Target, a DUF3168 domain-containing protein from Stakelama marina: MSASVGQAGAPELRFPVDWETLTPLPYRDPPKITSQMTDFVGREILTGGCSRPTKVNGHRELRVDVAVLLSADAEIRATVPHAVHCPTVEQFTAGLVTTFARNNLKADPGAAAGWYRATVVYVWDN

Starting design, an 81-residue minibinder: SDEEAIRRARALVDRLFDKVLRIAQSGKYSKSDIREIRSLLRQIERLGRNPAVRALLRQYRSELRFVRMLLRLGFFEGGYR

Predicted complex (target, then binder):
């Protein structure tokens, strides 16, 4: 049991080396980030030692990437959030990705086994 | 039987995740929705005392942990101001 899938070694789950080269997670219906999700993340940022959202064109945003390991059957085997120095937000985002992907990944023409990237962007209007 | 317990646990898990997904996507919830989520989690925990069910529930460990985190951190309560 040593077959590698994408950038991962067979007997262990590893962080991908290059986040930017990961294939986007192939959602059938792309999820929407609701205000409830955004407000929750905003609260956790204010109460934690988190990186502040980046100011972009008159609003603030926080991008959280999640690496997702898919089996050949398009089942999620693992998630690894890219660190943003806010463990609660990292865990929340990984859980959202898993929830969004449940029964919602393109299986035809069959997603290749391997690591994918799911990106969630939280946006606050100021 | 173990088979019946497994079928029951799977049904509870499906109901739980469907409800969580619906709330997350709509942003709308009721107090009864939250009570049902808590009740479903308790029922799943009780069934998890059966080793055969525990083996099934291992497949959903991260998802169940996520729902517990949402409850603990007040995600379903909204209104953080």
């Amino acid at each position: 049991m040593s077959a590698s899938v994408g950038q991962a070694g067979a007997p262990e789950l590893r962080f991908p080396v290059d986040w930017e080269t990961l294939t986007p997670l192939p959602y059938r219906d792309p999820p929407k980030i609701t205000s409830q999700m955004t407000d929750f993340v905003g609260r956790e940022i204010l109460t934690g030692g988190c990186s502040r959202p980046t100011k972009v064109n008159g609003h603030r945003e926080l991008r959280v990437d999640v690496a997702v390991l898919l089996s050949a059957d398009a089942e999620i085997r693992a998630t690894v959030p890219h660190a943003v120095h806010c463990p609660t937000v990292e865990q929340f985002t990984a859980g959202l990705v898993t929830t969004f992907a449940r029964n919602n990944l393109k299986a035809d023409p069959g997603a290749a086994a391997g690591w994918y990237r799911a990106t969630v962007v939280y946006v606050w209007d100021n | 039987s173990d088979e019946e317990a497994i079928r029951r646990a799977r049904a509870l898990v499906d109901r739980l995740f469907d409800k969580v997904l619906r709330i997350a996507q709509s942003g709308k919830y009721s107090k009864s929705d939250i009570r049902e989520i808590r009740s479903l989690l308790r029922q799943i925990e009780r069934l998890g005392r059966n080793p055969a069910v525990r083996a099934l529930l291992r497949q959903y460990r991260s998802e169940l942990r996520f729902v517990r985190m949402l409850l603990r951190l007040g995600f379903f309560e909204g209104g953080y101001r």

The site is a largely helical face of the target, with a hydrophobic patch around M37, F40, F92 and L96. The binder covers it with F66, M69, L70 and L73 from helix 3 and F75 from the following loop. On binder helix 1, L21 lies against target T99, while D14, F17 and D18 meet target R102. All structures and binding effects here are a model's predictions, presumably sensible but not measured.

## Variant 1: L73F

The L73F swap, in binder helix 3, is computed to be unfavorable. The ring rests on target F40 as the leucine does, and binder M69 picks up target T88. These contacts do not explain the loss, and the starting design remains the running best.

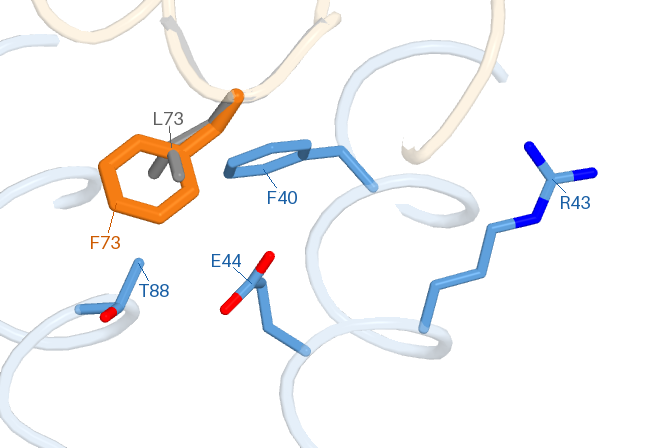
L73F beside target F40, R43, E44 and T88, with the old side chain gray, the new one orange and target residues blue. These views use one predicted model apiece and draw its polar contacts as dashes; the text follows the consensus of the predictions, so the two can differ.

## Variant 2: D18N and L73R

Together, D18N and L73R are computed to be neutral. R73 keeps the contact with target F40 and adds a salt bridge to E44, while the uncharged N18 gives up a salt bridge to target R102. Gain and loss may cancel, and neither swap is kept.

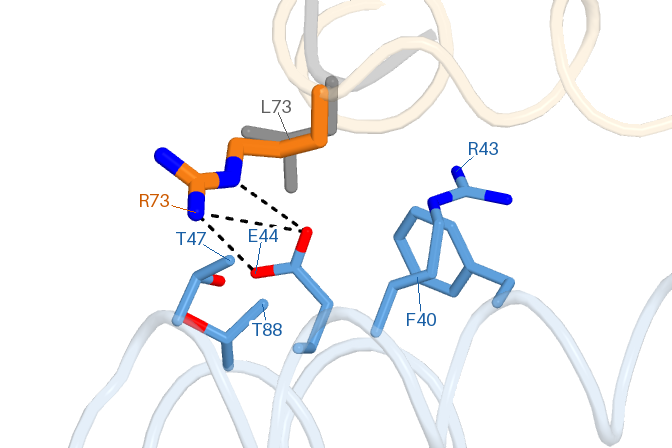
L73R near target F40, R43 and E44.

## Variant 3: M69F and L73R

Pairing M69F with L73R is computed to be favorable. Where the methionine touches target Q91 and F92, F69 also reaches F40 and T88, plausibly filling the aromatic patch better. R73 lies along target F40, pairs with E44 and makes a backbone hydrogen bond with R43. The credit cannot be divided, and both swaps enter the running best.

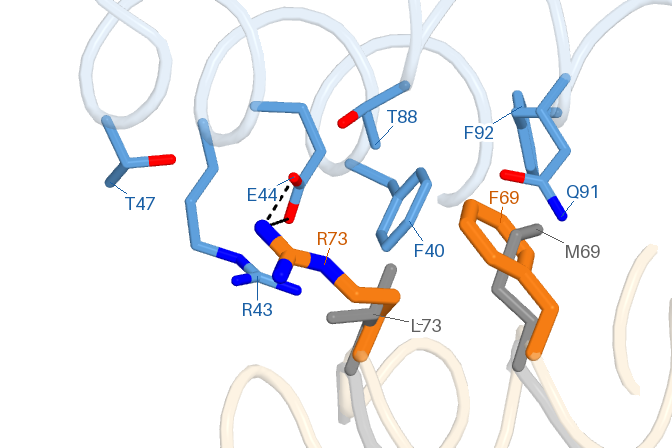
M69F and L73R among target F40, R43, E44, T88, Q91 and F92.

## Variant 4: F17L and S62R

The combination of F17L and S62R is computed to be favorable. In binder helix 1, L17 takes over the phenylalanine's contact with target R102. In helix 3, the short S62 has no stable partner, whereas arginine reaches the backbone of target I76 and R77 and hydrogen-bonds there. That reach may explain the gain, although neither swap is tested alone. Both are carried forward.

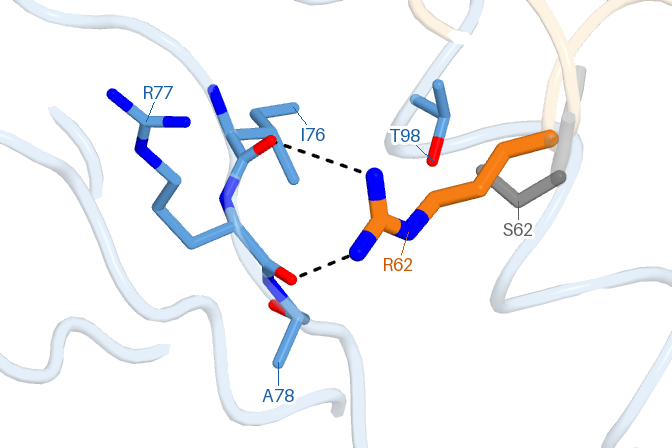
S62R beside target I76, R77, A78 and T98.

## Variant 5: R73L and F75L

R73L with F75L is computed to be strongly unfavorable. In the running best, R73 touches target F40 and pairs with E44, while F75 sits against Q36, F40 and F92. With both replaced, the binder can no longer be placed reliably, so the new contacts are unknown. Losing the charge and the ring together may undermine this end of the interface, and the pair is dropped.

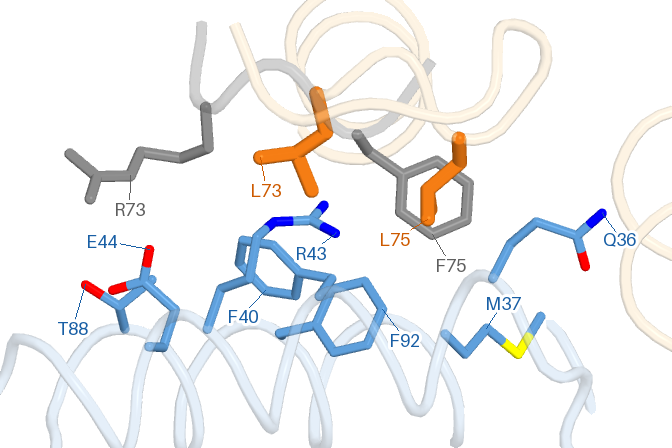
R73L and F75L with target Q36, F40, E44 and F92.

## Variant 6: D14R

Reversing a charge in binder helix 1 with D14R is computed to be neutral. The salt bridge to target R102 disappears, as does the contact between R102 and binder L17. Binder Q59 and Y60 engage R102 instead, and R62 touches target T98, which may compensate. D14 stays.

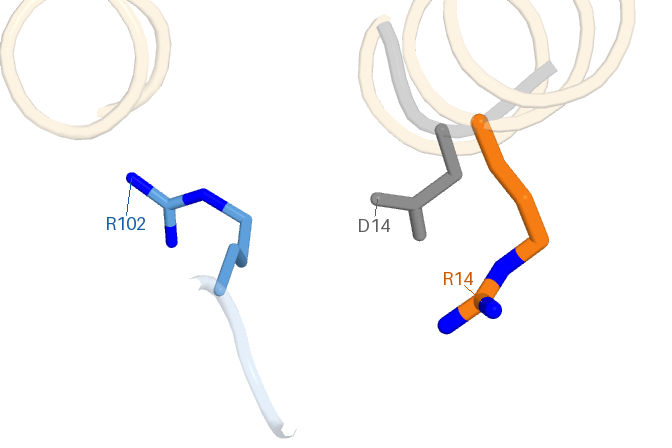
D14R near target R102.

## Variant 7: R62D and F69L

The helix 3 swaps R62D and F69L are computed to be unfavorable as a pair. Aspartate is short and cannot donate the arginine's hydrogen bonds to the backbone of target I76 and R77. L69 retains target Q91 and F92 but loses F40 and T88. Either loss could be responsible, so R62 and F69 remain.

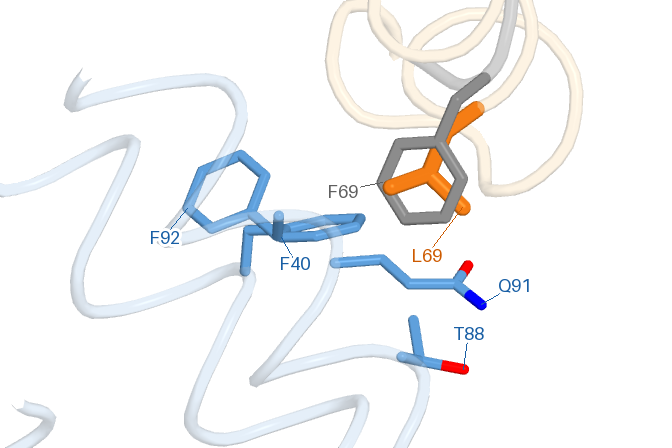
F69L facing target F40, T88, Q91 and F92.

## Variant 8: R72M and F75L

Combining R72M with F75L is computed to be strongly unfavorable. Binder R72 only grazes target Q91, and methionine finds no lasting contact. L75 keeps target F40 but loses F92 and Q36, including a backbone hydrogen bond, and the binder shifts position. Both variants containing F75L fare very poorly, which suggests the ring matters without isolating it. Neither swap is retained.

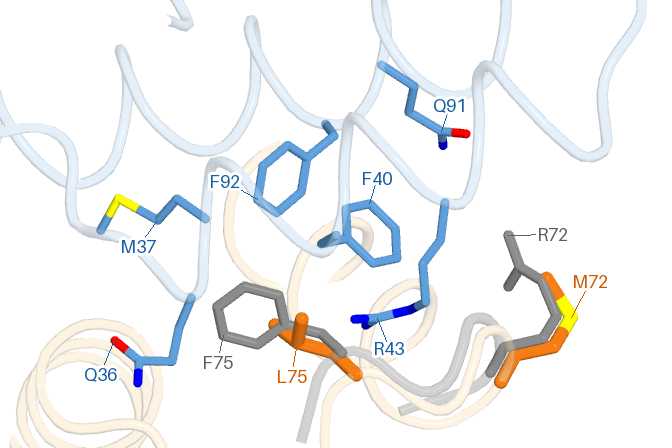
R72M and F75L near target Q36, F40, Q91 and F92.

## Variant 9: A24L

On its own, A24L in binder helix 1 is computed to be favorable. Alanine makes a backbone hydrogen bond with target T34, whereas leucine nestles against M37, L96 and T99. Binder R62 also settles against target I76, while F75 loses its hydrogen bond to target Q36. The added hydrophobic burial probably outweighs the lost bonds, and L24 joins the running best.

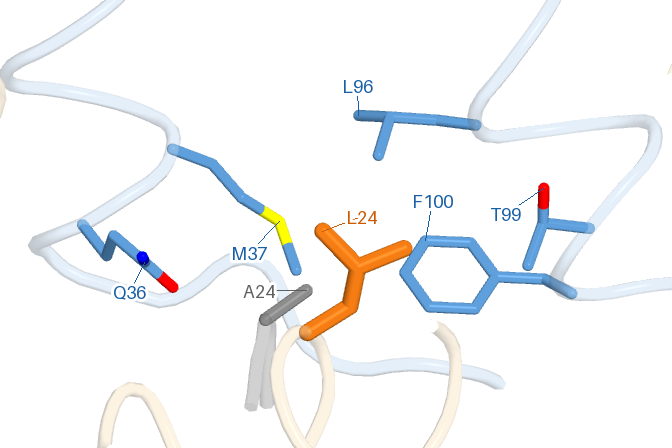
A24L among target M37, L96, T99 and F100.

## Variant 10: R73I

R73I is computed to be unfavorable. Isoleucine still touches target F40 but cannot pair with E44. Binder F69 also loses target F40 and T88, and binder R62 no longer rests on I76. Since phenylalanine also fares poorly here, the position seems to need more than hydrophobic bulk, and R73 stays.

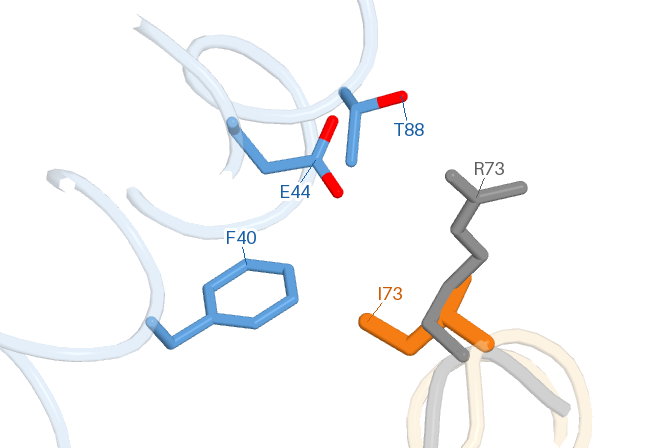
R73I beside target F40, E44 and T88.

## Variant 11: L21E and R81Q

The joint effect of L21E and R81Q is computed to be neutral. In binder helix 1, E21 keeps target T99 but trades the leucine's contact with F100 for a salt bridge to R102. Position 81, at the binder's C-terminus, has no stable target partner with either side chain. The running best is unchanged.

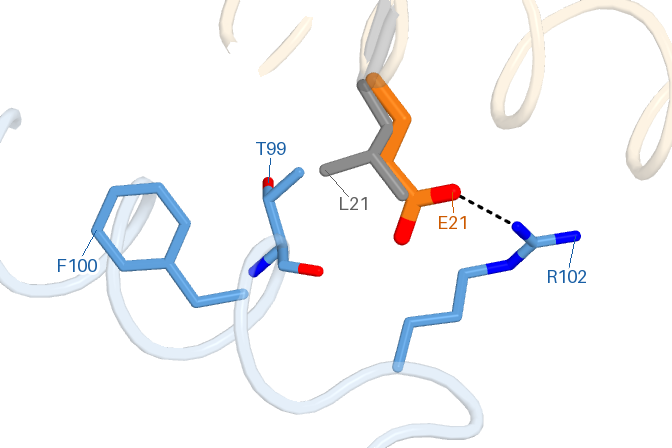
L21E near target T99, F100 and R102.

## Variant 12: L21E

Tested alone, L21E is computed to be neutral too. The same exchange of target F100 for R102 occurs, suggesting that nonpolar packing and a salt bridge are worth about the same here. L21 is retained.

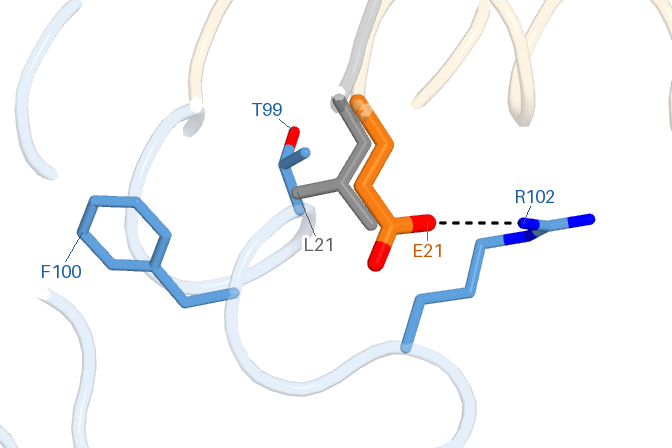
L21E with target T99, F100 and R102.

## Variant 13: L24D and R62H

L24D together with R62H is computed to be strongly unfavorable. D24 loses the leucine's hold on target M37, L96 and T99, a mostly nonpolar surface ill suited to a charge. The shorter H62 only brushes target I76, R77 and T98, without the arginine's hydrogen bonds. Binder D18 also loses its salt bridge to target R102. New contacts from binder Y60, E63 and F75 evidently do not make up the difference, and both swaps are discarded.

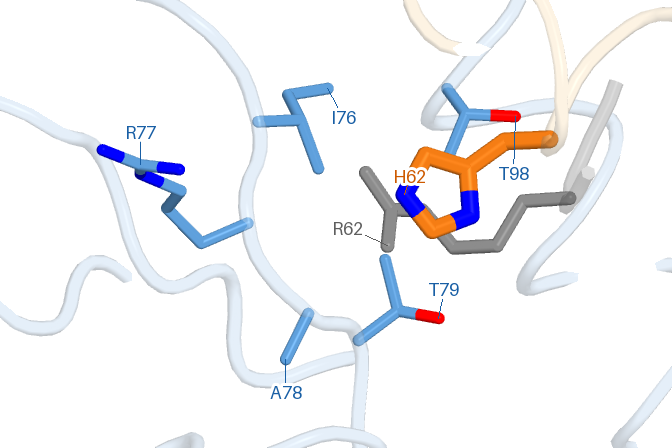
R62H near target I76, R77 and T98.

## Variant 14: A5I

Early in binder helix 1, A5I is computed to be neutral. Neither side chain engages the target, and binder R62 stops resting on target I76 at no apparent cost. A5 is kept.

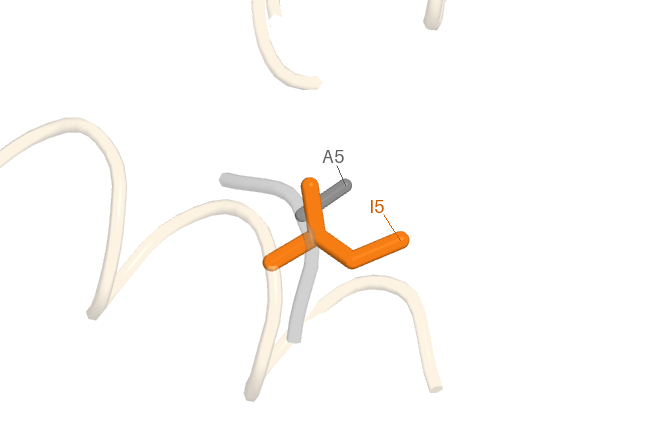
A5I, with no target residue close enough to draw.

## Variant 15: S30T

The binder loop swap S30T is computed to be neutral. One small hydroxyl-bearing residue replaces another, and neither has a lasting target contact. The running best stands.

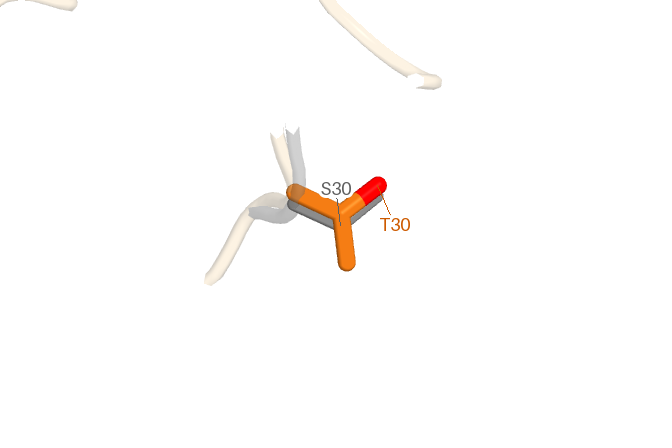
S30T, with no target residue nearby.

## Variant 16: Q59K

Adding a positive charge to binder helix 3 with Q59K is computed to be neutral. Lysine, like glutamine, finds no stable partner, and binder R62 again eases off target I76. The swap is not adopted.

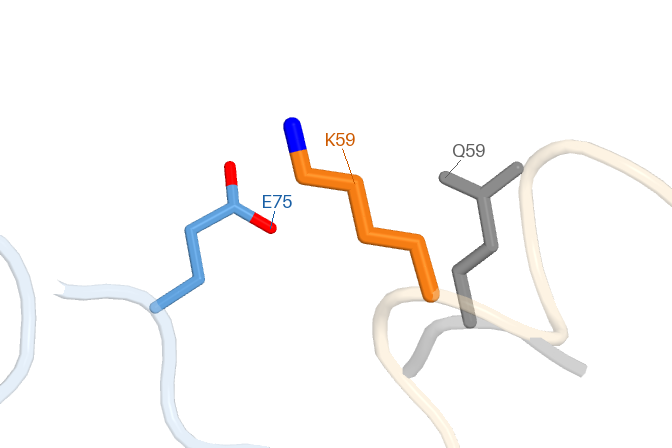
Q59K with target E75.

## Variant 17: E63N

E63N, in binder helix 3, is computed to be neutral. Glutamate lies against target T98, whereas the shorter asparagine only skims T98, T99 and R102, and binder R62 stops leaning on target I76. These contacts appear dispensable, and E63 stays.

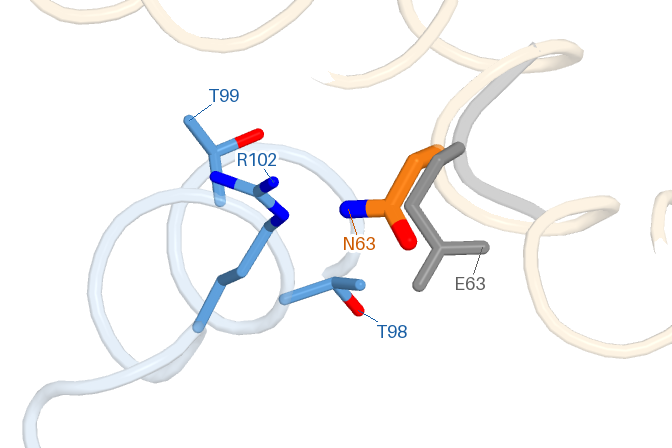
E63N near target T98, T99 and R102.

## The resulting design

The overall best is variant 9, which carries F17L, A24L, S62R, M69F and L73R. Its interface is modelled with confidence, and its predicted binding is far more favorable than that of the starting design.

Final sequence: SDEEAIRRARALVDRLLDKVLRILQSGKYSKSDIREIRSLLRQIERLGRNPAVRALLRQYRRELRFVRFLLRRGFFEGGYR

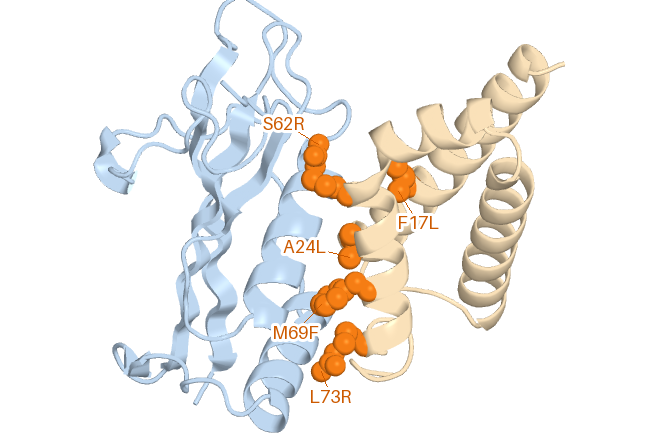
The final complex, with the target pale blue, the binder pale orange and side chains that differ from the start as orange spheres.

## What the target wants

The predictions favor a hydrophobic center with long, positively charged side chains at its edges. Binder F66, F69, L70 and F75 surround target F92, although F66 and L70 are never varied. Leucine at binder position 24 extends this center to target M37, L96 and T99. Arginine at binder position 73 both covers target F40 and pairs with E44, and arginine at 62 reaches the backbone of target I76 and R77. Support for L24 and R73 comes from single swaps, while that for R62, F69 and F75 rests on paired ones.

The region around target R102 is more forgiving, accepting either charge at binder position 14 and leucine or glutamate at 21. The swaps tried at binder positions 5, 30, 59, 63 and 81 make little predicted difference. The predictions argue against replacing R73 with a purely hydrophobic residue and, less directly, against shrinking F69 or F75, shortening R62, or placing an acid at position 24.